Side-chain replacements in a nanobody against a helix-turn-helix regulator

Target, a helix-turn-helix transcriptional regulator from Paenibacillus: MNNNDDKGYTGVRIKEARELKRLAQEQVAVLVDTSVRHYQRIEAGQDIPNVILALEICRVLEIDPRDVEEWQDSSKRPRRRRSLE

Starting nanobody: EVQLVESGGGLVQPGGSLRLSCAASGYTFSIRAMGWYRQAPGKGREFVAAISRSGRTAYADSVKGRFTISRDNSKNTVYLQMNSLRAEDTAVYYCAALDLVGGLGGYWGQGTQVTVSS

This is the structural model for those sequences.
């Protein structure tokens, strides 16, 4: 989804959900048992977590993984790697 | 139901130390993150420390360098070593199991009182 044109049900950003919970990135990384750097890349949309880690992040942040903007829309758009058109 | 039982609280002078323990039952302890939170009178609960299933740790800035969280999976127990205690550390301290319910976990102990007072 992007995200620029998303619909009203589409979107939660991981960073915003974390900030609503008043958790630091370091704290979420410990809660889901990953490195702070890996978590930071996930939050920035630079890495896609495996399914187990994604579900743990969403459980900690109390969000639906289907709504996470950083992970959305593979099914609605070509694969994220547009360079491989 | 998961049961978490905190112990080790008490009255201590500033600069003193306490070690809190949290025994867990009804819970697969070794695959869960555990944490400590505290609540001072009239305030919301505040994150203190967490430890992951593999032993990674995180601390609130206000306690870094003074508190150490650890776990012993063979005893289903998490510990909080609190050194150099200050009056502002006075609170009820709660142990939490952090992966059973969204957010900070739905399972909390009953708490143990720590009072730092001269």
């Amino acid at each position: 989804m992007n995200n620029n044109d998303d619909k009203g049900y589409t979107g939660v950003r991981i960073k915003e959900a974390r900030e609503l919970k008043r958790l630091a990135q370091e704290q979420v990384a410990v809660l889901v048992d990953t490195s702070v750097r890996h978590y930071q890349r996930i939050e920035a949309g630079q890495d896609i977590p495996n399914v187990i880690l994604a579900l743990e992040i969403c459980r900690v942040l109390e969000i639906d993984p289907r709504d996470v903007e950083e992970w959305q829309d593979s099914s609605k758009r070509p694969r994220r790697r547009r360079s491989l058109e | 139901e998961v049961q978490l039982v905190e112990s080790g609280g008490g009255l201590v002078q500033p600069g003193g130390s306490l070690r809190l323990s949290c025994a867990a039952s009804g819970y697969t302890f070794s695959i869960r993150a555990m944490g400590w939170y505290r609540q001072a009178p009239g305030k919301g609960r505040e994150f203190v420390a967490a430890i992951s299933r593999s032993g990674r740790t995180a601390y609130a800035d206000s306690v870094k360098g003074r508190f150490t969280i650890s776990r012993d999976n063979s005893k289903n127990t998490v510990y909080l070593q609190m050194n150099s205690l200050r009056a502002e550390d006075t609170a009820v301290y709660y142990c939490a199991a952090l992966d059973l319910v969204g957010g900070l976990g739905g399972y909390w102990g009953q708490g143990t009182q720590v009072t730092v007072s001269s």

The site comprises the target's helical residues E26, Q27, V30, L31, R59 and V60 and its loop residues D33, T34, S35 and E62. At the start, the nanobody's CDR2 gathers around target D33, with hydrogen bonds from S52 and S54 and a salt bridge from R56. Binder A33 and L98 rest against target L31, while framework F47 and K64 meet target Q27 and E26, respectively.

Numbering is sequential along each chain, not by an antibody scheme. Replacements are always in the binder, and each mutant is made from and compared with the best design so far, the incumbent. The structures and binding effects may be plausible, but all are computed and none is measured.

Replacing R with E at position 53, in CDR2, is predicted to improve binding. Both side chains only graze target D33, and binder R32 now sits near the like-charged target R59, so the contacts do not explain the gain. This mutant becomes the incumbent.

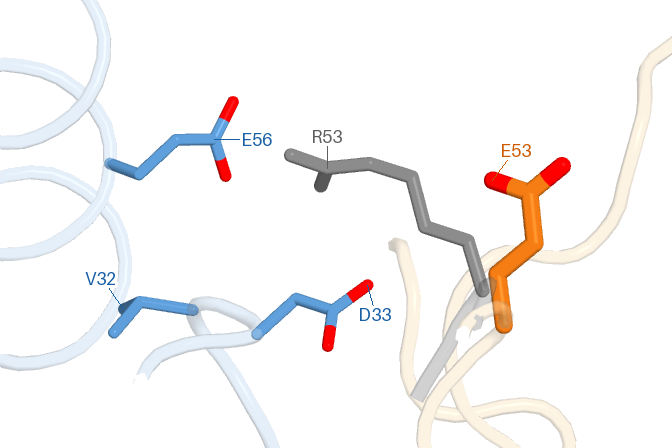
R to E at position 53 near target V32, D33 and E56, with the old side chain gray, the new one orange and the target blue. Only one of the repeated predictions is pictured each time, with dashes for its possible hydrogen bonds; the text goes by what most predictions agree on, which may be fewer bonds.

With T to D at position 57, also in CDR2, the modelled interface deteriorates. The threonine brushes target E26 and V30, the aspartate only V30. The binder shifts, gaining some contacts elsewhere, but its R56 stops packing against target D33 and S35. An added acid may be unwelcome so near E26.

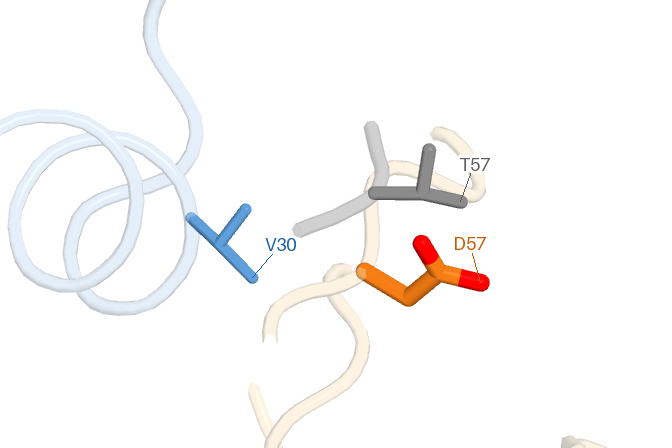
T to D at position 57, with target V30.

A mutant combining R to H at position 32, E to H at 53 and D to P at 99 is a poorer predicted binder. The original residues, one in each CDR, lie at the margins of target R59 and D33. The mutant cannot be placed reliably on the target, and no single replacement can be blamed.

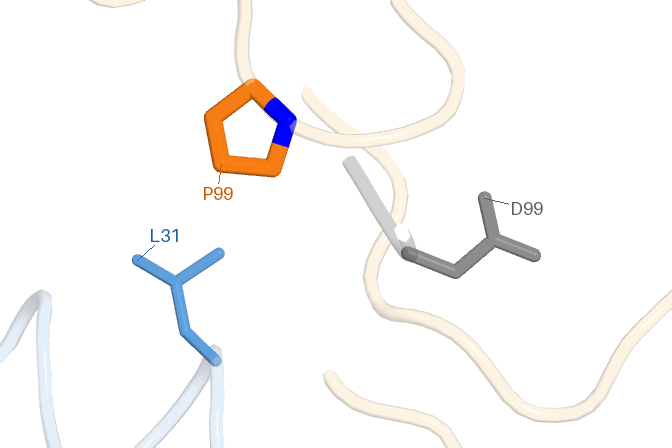
D to P at position 99, laid onto the incumbent's pose, with target L31.

R to W at position 56 is expected to enhance affinity. The arginine's salt bridge to target D33 and hydrogen bond to the T34 backbone are lost, but tryptophan still covers D33, T34 and S35, and binder A58 gains contact with target Q27. A broad, rigid ring apparently suits this loop better than a flexible charged chain. W56 is carried forward.

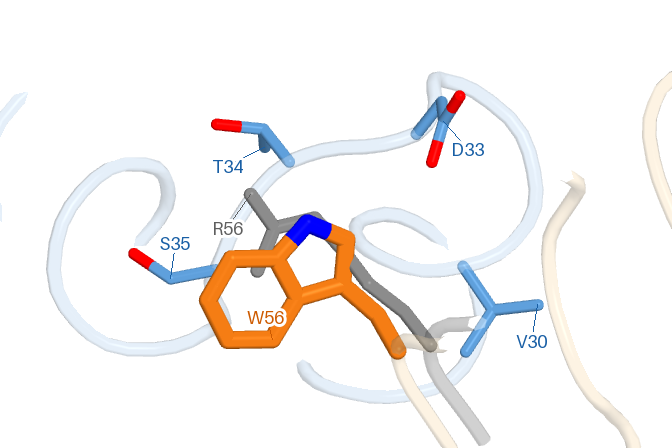
R to W at position 56, with target V30, D33, T34 and S35.

Together, R to K at position 32, S to D at 52 and S to R at 54 are predicted to destabilize the complex severely. In the incumbent, both serines hydrogen-bond to target D33 and R32 pairs with target E56. The mutant docks differently, with K32 making no lasting contact, D52 against target I52 and R54 skimming target N50. Losing the serine bonds is a likely cause, though it is not isolated here.

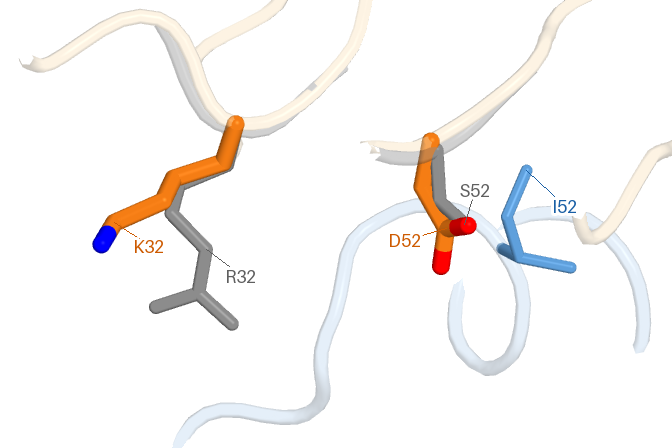
S to D at position 52 and R to K at 32, with the old binder laid onto the new pose and target I52 drawn.

The next mutant has R to K at position 32, T to D at 57 and G to S at 102, and it is predicted to bind worse. Lysine keeps the salt bridge to target E56, D57 stays lightly against target E26 and V30, and position 102 remains unengaged. Binder L100 even gains contact with target E56. These contacts offer little explanation, although D57 is also unfavorable alone.

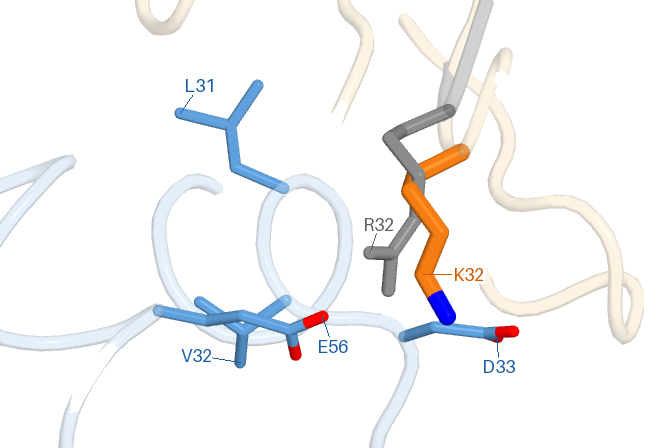
R to K at position 32, with target L31, V32, D33 and E56.

A to I at position 33, in CDR1, is expected to reduce affinity. Alanine just reaches target V30 and L31, whereas isoleucine presses against both, and binder A58 gains contact with V30. Adding nonpolar contact often helps, but here the branched side chain may be too bulky for the space.

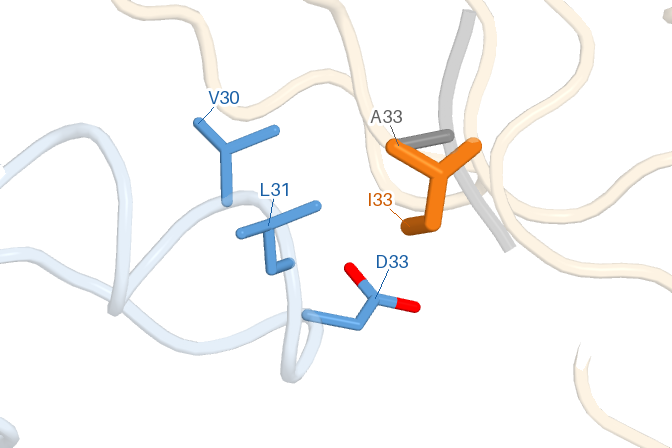
A to I at position 33, with target V30, L31 and D33.

The modelled interface also deteriorates with A to E at position 50, in CDR2. Alanine grazes target V30, and glutamate extends loosely toward Q27 and L31 too. Binder L100 gains contact with target E56 and V60, but a carboxylate beside a largely nonpolar patch probably gives up water without finding a charged partner.

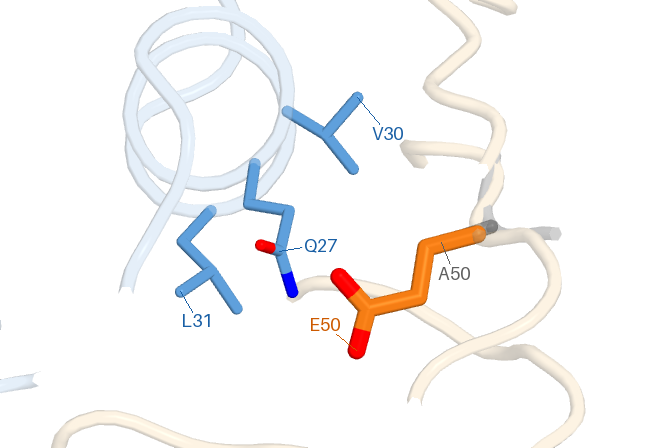
A to E at position 50, with target Q27, V30 and L31.

Combining R to Q at position 32, S to G at 54 and A to P at 58 gives a much poorer predicted binder. No dependable docking emerges. The replacements remove the charge that pairs with target E56 and a hydroxyl that bonds to target D33, and put proline where alanine meets target E26 and Q27. Any of these could contribute.

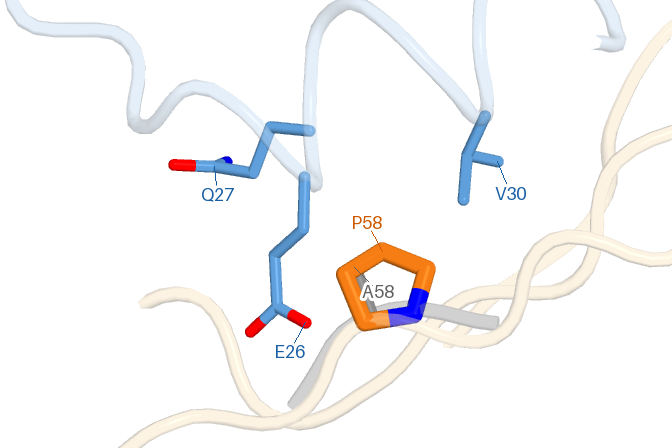
A to P at position 58, laid onto the incumbent's pose, with target E26, Q27 and V30.

L to A at position 100, in CDR3, leaves predicted binding about the same. Leucine skims target R59 and V60, while alanine settles against V60. The larger side chain seems dispensable, but with no clear gain the incumbent stays.

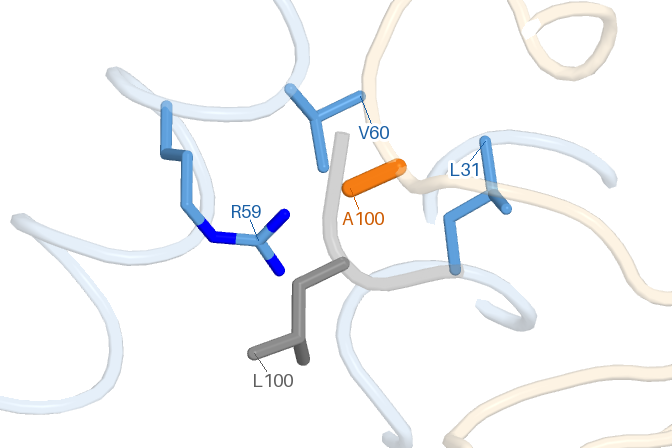
L to A at position 100, with the old binder laid onto the new pose and target L31, R59 and V60 drawn.

With S to R at position 52, S to A at 54 and T to H at 57, the mutant is predicted to bind far worse. Its position on the target is uncertain. Both hydroxyls that bond to target D33 are gone, and although arginine could in principle pair with an aspartate, it evidently does not rescue this combination.

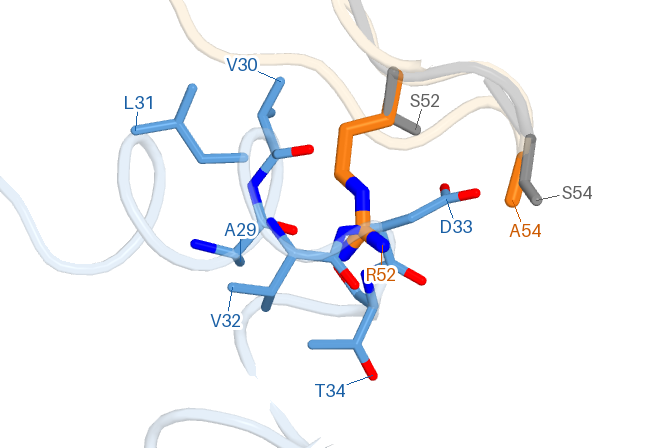
S to R at position 52 and S to A at 54, laid onto the incumbent's pose, with target A29 through T34.

E to R at position 53, W to Y at 56 and L to P at 100 are jointly predicted to stabilize the complex. E53 has come to lie near the like-charged target D33, and the restored arginine forms a salt bridge there instead. Tyrosine preserves the ring contact with target D33, T34 and S35, and proline lightly meets target L31, R59 and V60. The charge reversal is an appealing explanation, but it is not isolated, and glutamate is favored at 53 in the starting background. All three replacements enter the incumbent.

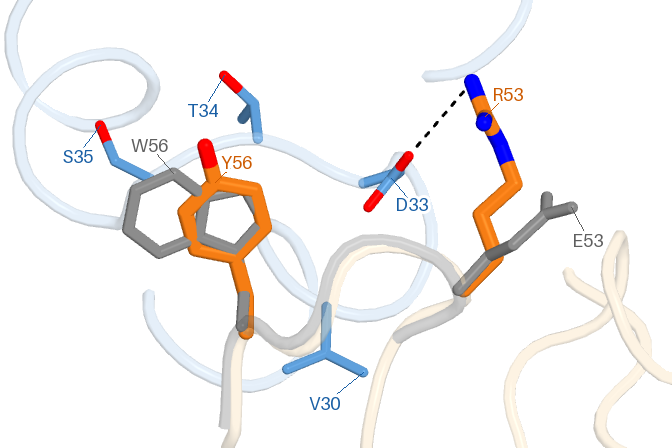
W to Y at position 56 and E to R at 53, with target V30, D33, T34 and S35.

A mutant with A to I at position 33, G to S at 102 and L to V at 104 is a poorer predicted binder. I33 again leans on target V30 and L31, position 102 loses its backbone hydrogen bond to target E62, and 104 has no steady partner either way. Binder P100 gains a backbone bond to target R59, but R53 leaves target D33 and L98 leaves target L31.

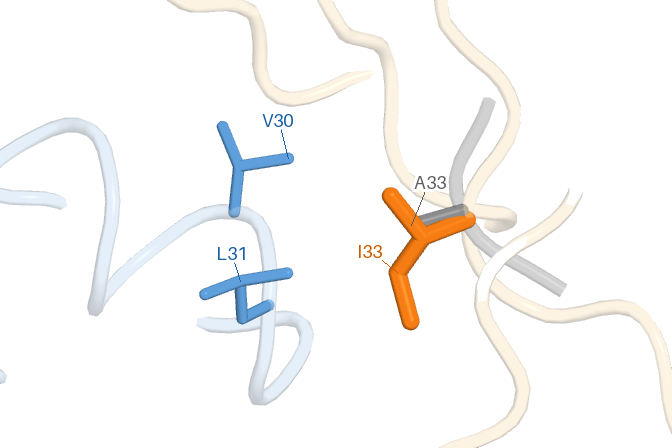
A to I at position 33, with target V30 and L31.

Made alone in this incumbent, A to I at position 33 is again expected to reduce affinity. Light contact with target V30 becomes firm contact with V30 and L31. Binder R32 gains a salt bridge to target E56 but nears target R59, and the bridge from binder R53 to target D33 disappears. Since isoleucine is unfavorable with either E53 or R53, bulk is a more general explanation than that lost bridge.

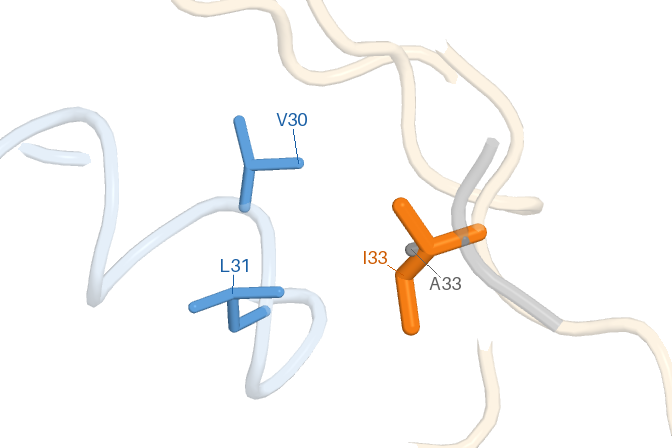
The single replacement A to I at position 33, with target V30 and L31.

With A to E at position 58, in CDR2, the modelled interface deteriorates sharply. Alanine fits against target E26 and Q27. Glutamate puts a negative charge beside E26, and the salt bridge from binder K64 to E26 is lost, so repulsion is the likely cause.

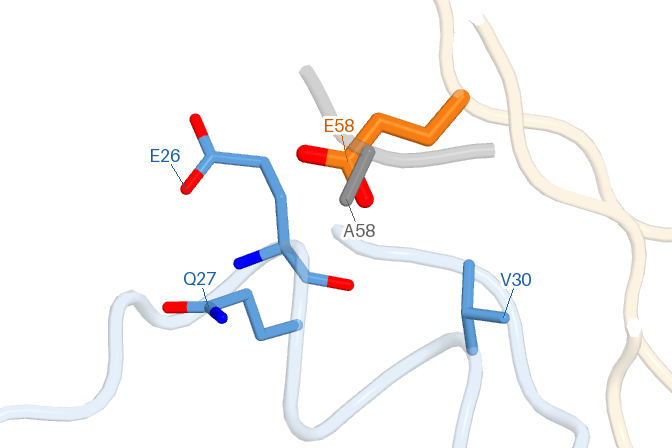
A to E at position 58, with target E26, Q27 and V30.

S to D at position 52, now by itself, is predicted to bind far worse. Serine nestles against target V30 and hydrogen-bonds to target D33, whereas the mutant finds no trustworthy placement. Aspartate presumably sets one carboxylate against another where a small hydrogen-bond donor fits.

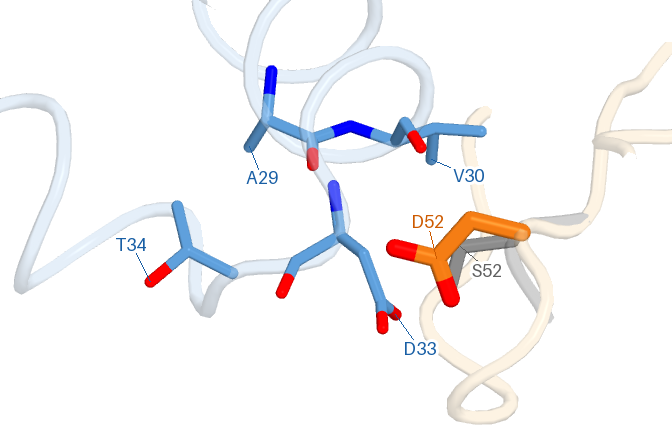
S to D at position 52, laid onto the incumbent's pose, with target A29, V30, D33 and T34.

Y to A at position 56 is expected to reduce affinity greatly. The ring's coverage of target D33, T34 and S35 gives way to a slight touch on V30. The binder shifts and picks up other contacts, but loses the S54 backbone bond to target D33 and the A58 and K64 contacts with target E26. A large side chain here seems to hold the surrounding interface in place.

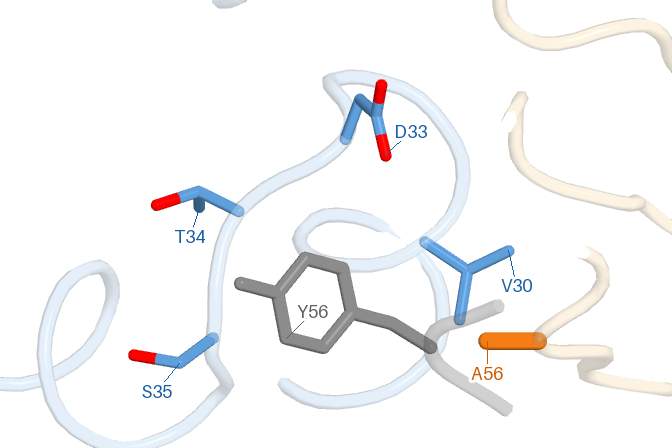
Y to A at position 56, with target V30, D33, T34 and S35.

I to L at position 31, in CDR1, makes no appreciable difference to predicted affinity. Neither residue has lasting contact with the target, which fits a neutral result. The incumbent keeps I31.

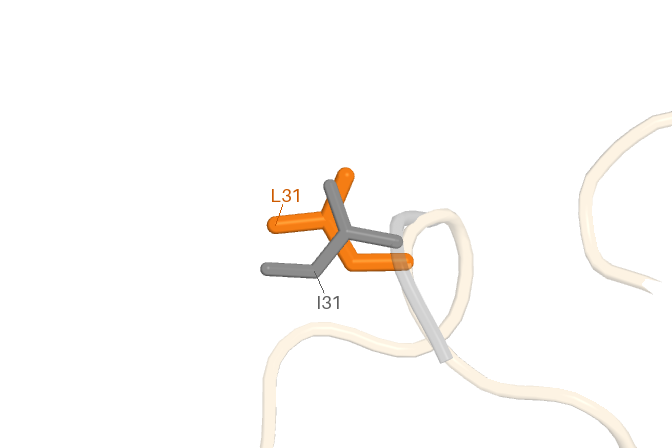
I to L at position 31, with no target residue close enough to draw.

Combining A to I at position 33, G to S at 102 and G to L at 103 is predicted to destabilize the complex. I33 meets target V30 and L31, and L103 reaches target Q27 and L31 where glycine has no partner. However, the bond from position 102 to target E62 is lost, as are the contacts of binder R53 with target D33 and binder L98 with target L31. Because I33 is unfavorable alone, L103 cannot be judged separately.

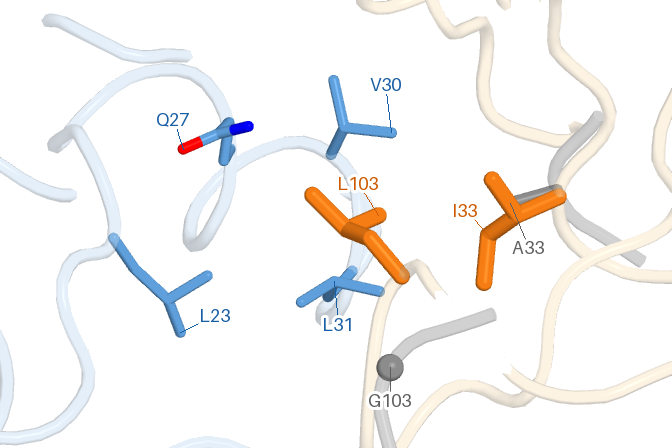
G to L at position 103 and A to I at 33, with the old binder laid onto the new pose and target L23, Q27, V30 and L31 drawn.

The best design is therefore the incumbent carrying R53, Y56 and P100: EVQLVESGGGLVQPGGSLRLSCAASGYTFSIRAMGWYRQAPGKGREFVAAISRSGYTAYADSVKGRFTISRDNSKNTVYLQMNSLRAEDTAVYYCAALDPVGGLGGYWGQGTQVTVSS

Since position 53 returns to arginine, it differs from the start only by R to Y at position 56 and L to P at 100. It is predicted to bind far better than the starting nanobody, with moderate confidence in the modelled interface.

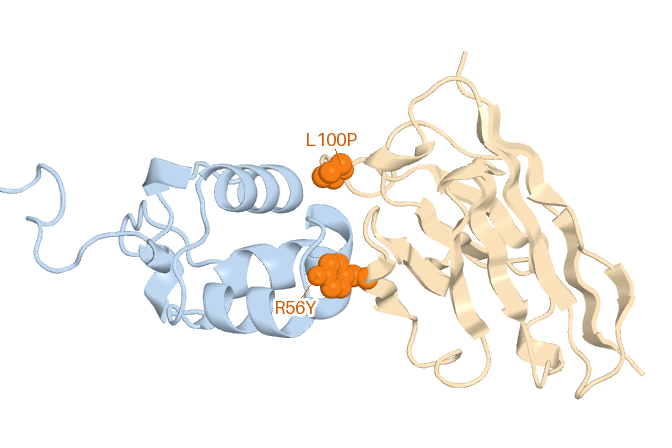
The whole final complex, with the target pale blue, the binder pale orange and the side chains that differ from the start as orange spheres.

The predictions favor a binder whose CDR2 surrounds target D33, with a small hydrogen-bonding serine at 52, another serine at 54 (replaced only in combinations), and an aromatic ring at 56 lying across target D33, T34 and S35. R53 adds a salt bridge in the final design, though the preferred charge there may depend on its neighbors. Along the target helix bearing E26, Q27, V30 and L31, they favor keeping alanine at binder positions 33, 50 and 58, with K64 paired to target E26. Binder F47 against target Q27, L98 against L31, V101 against R59 and the G102 backbone bond to E62 complete the modelled interface, although none is tested alone. Positions 31 and 100 appear more tolerant. The things to avoid are acids at 50, 52, 57 and 58, isoleucine's extra bulk at 33, and trimming away the ring at 56.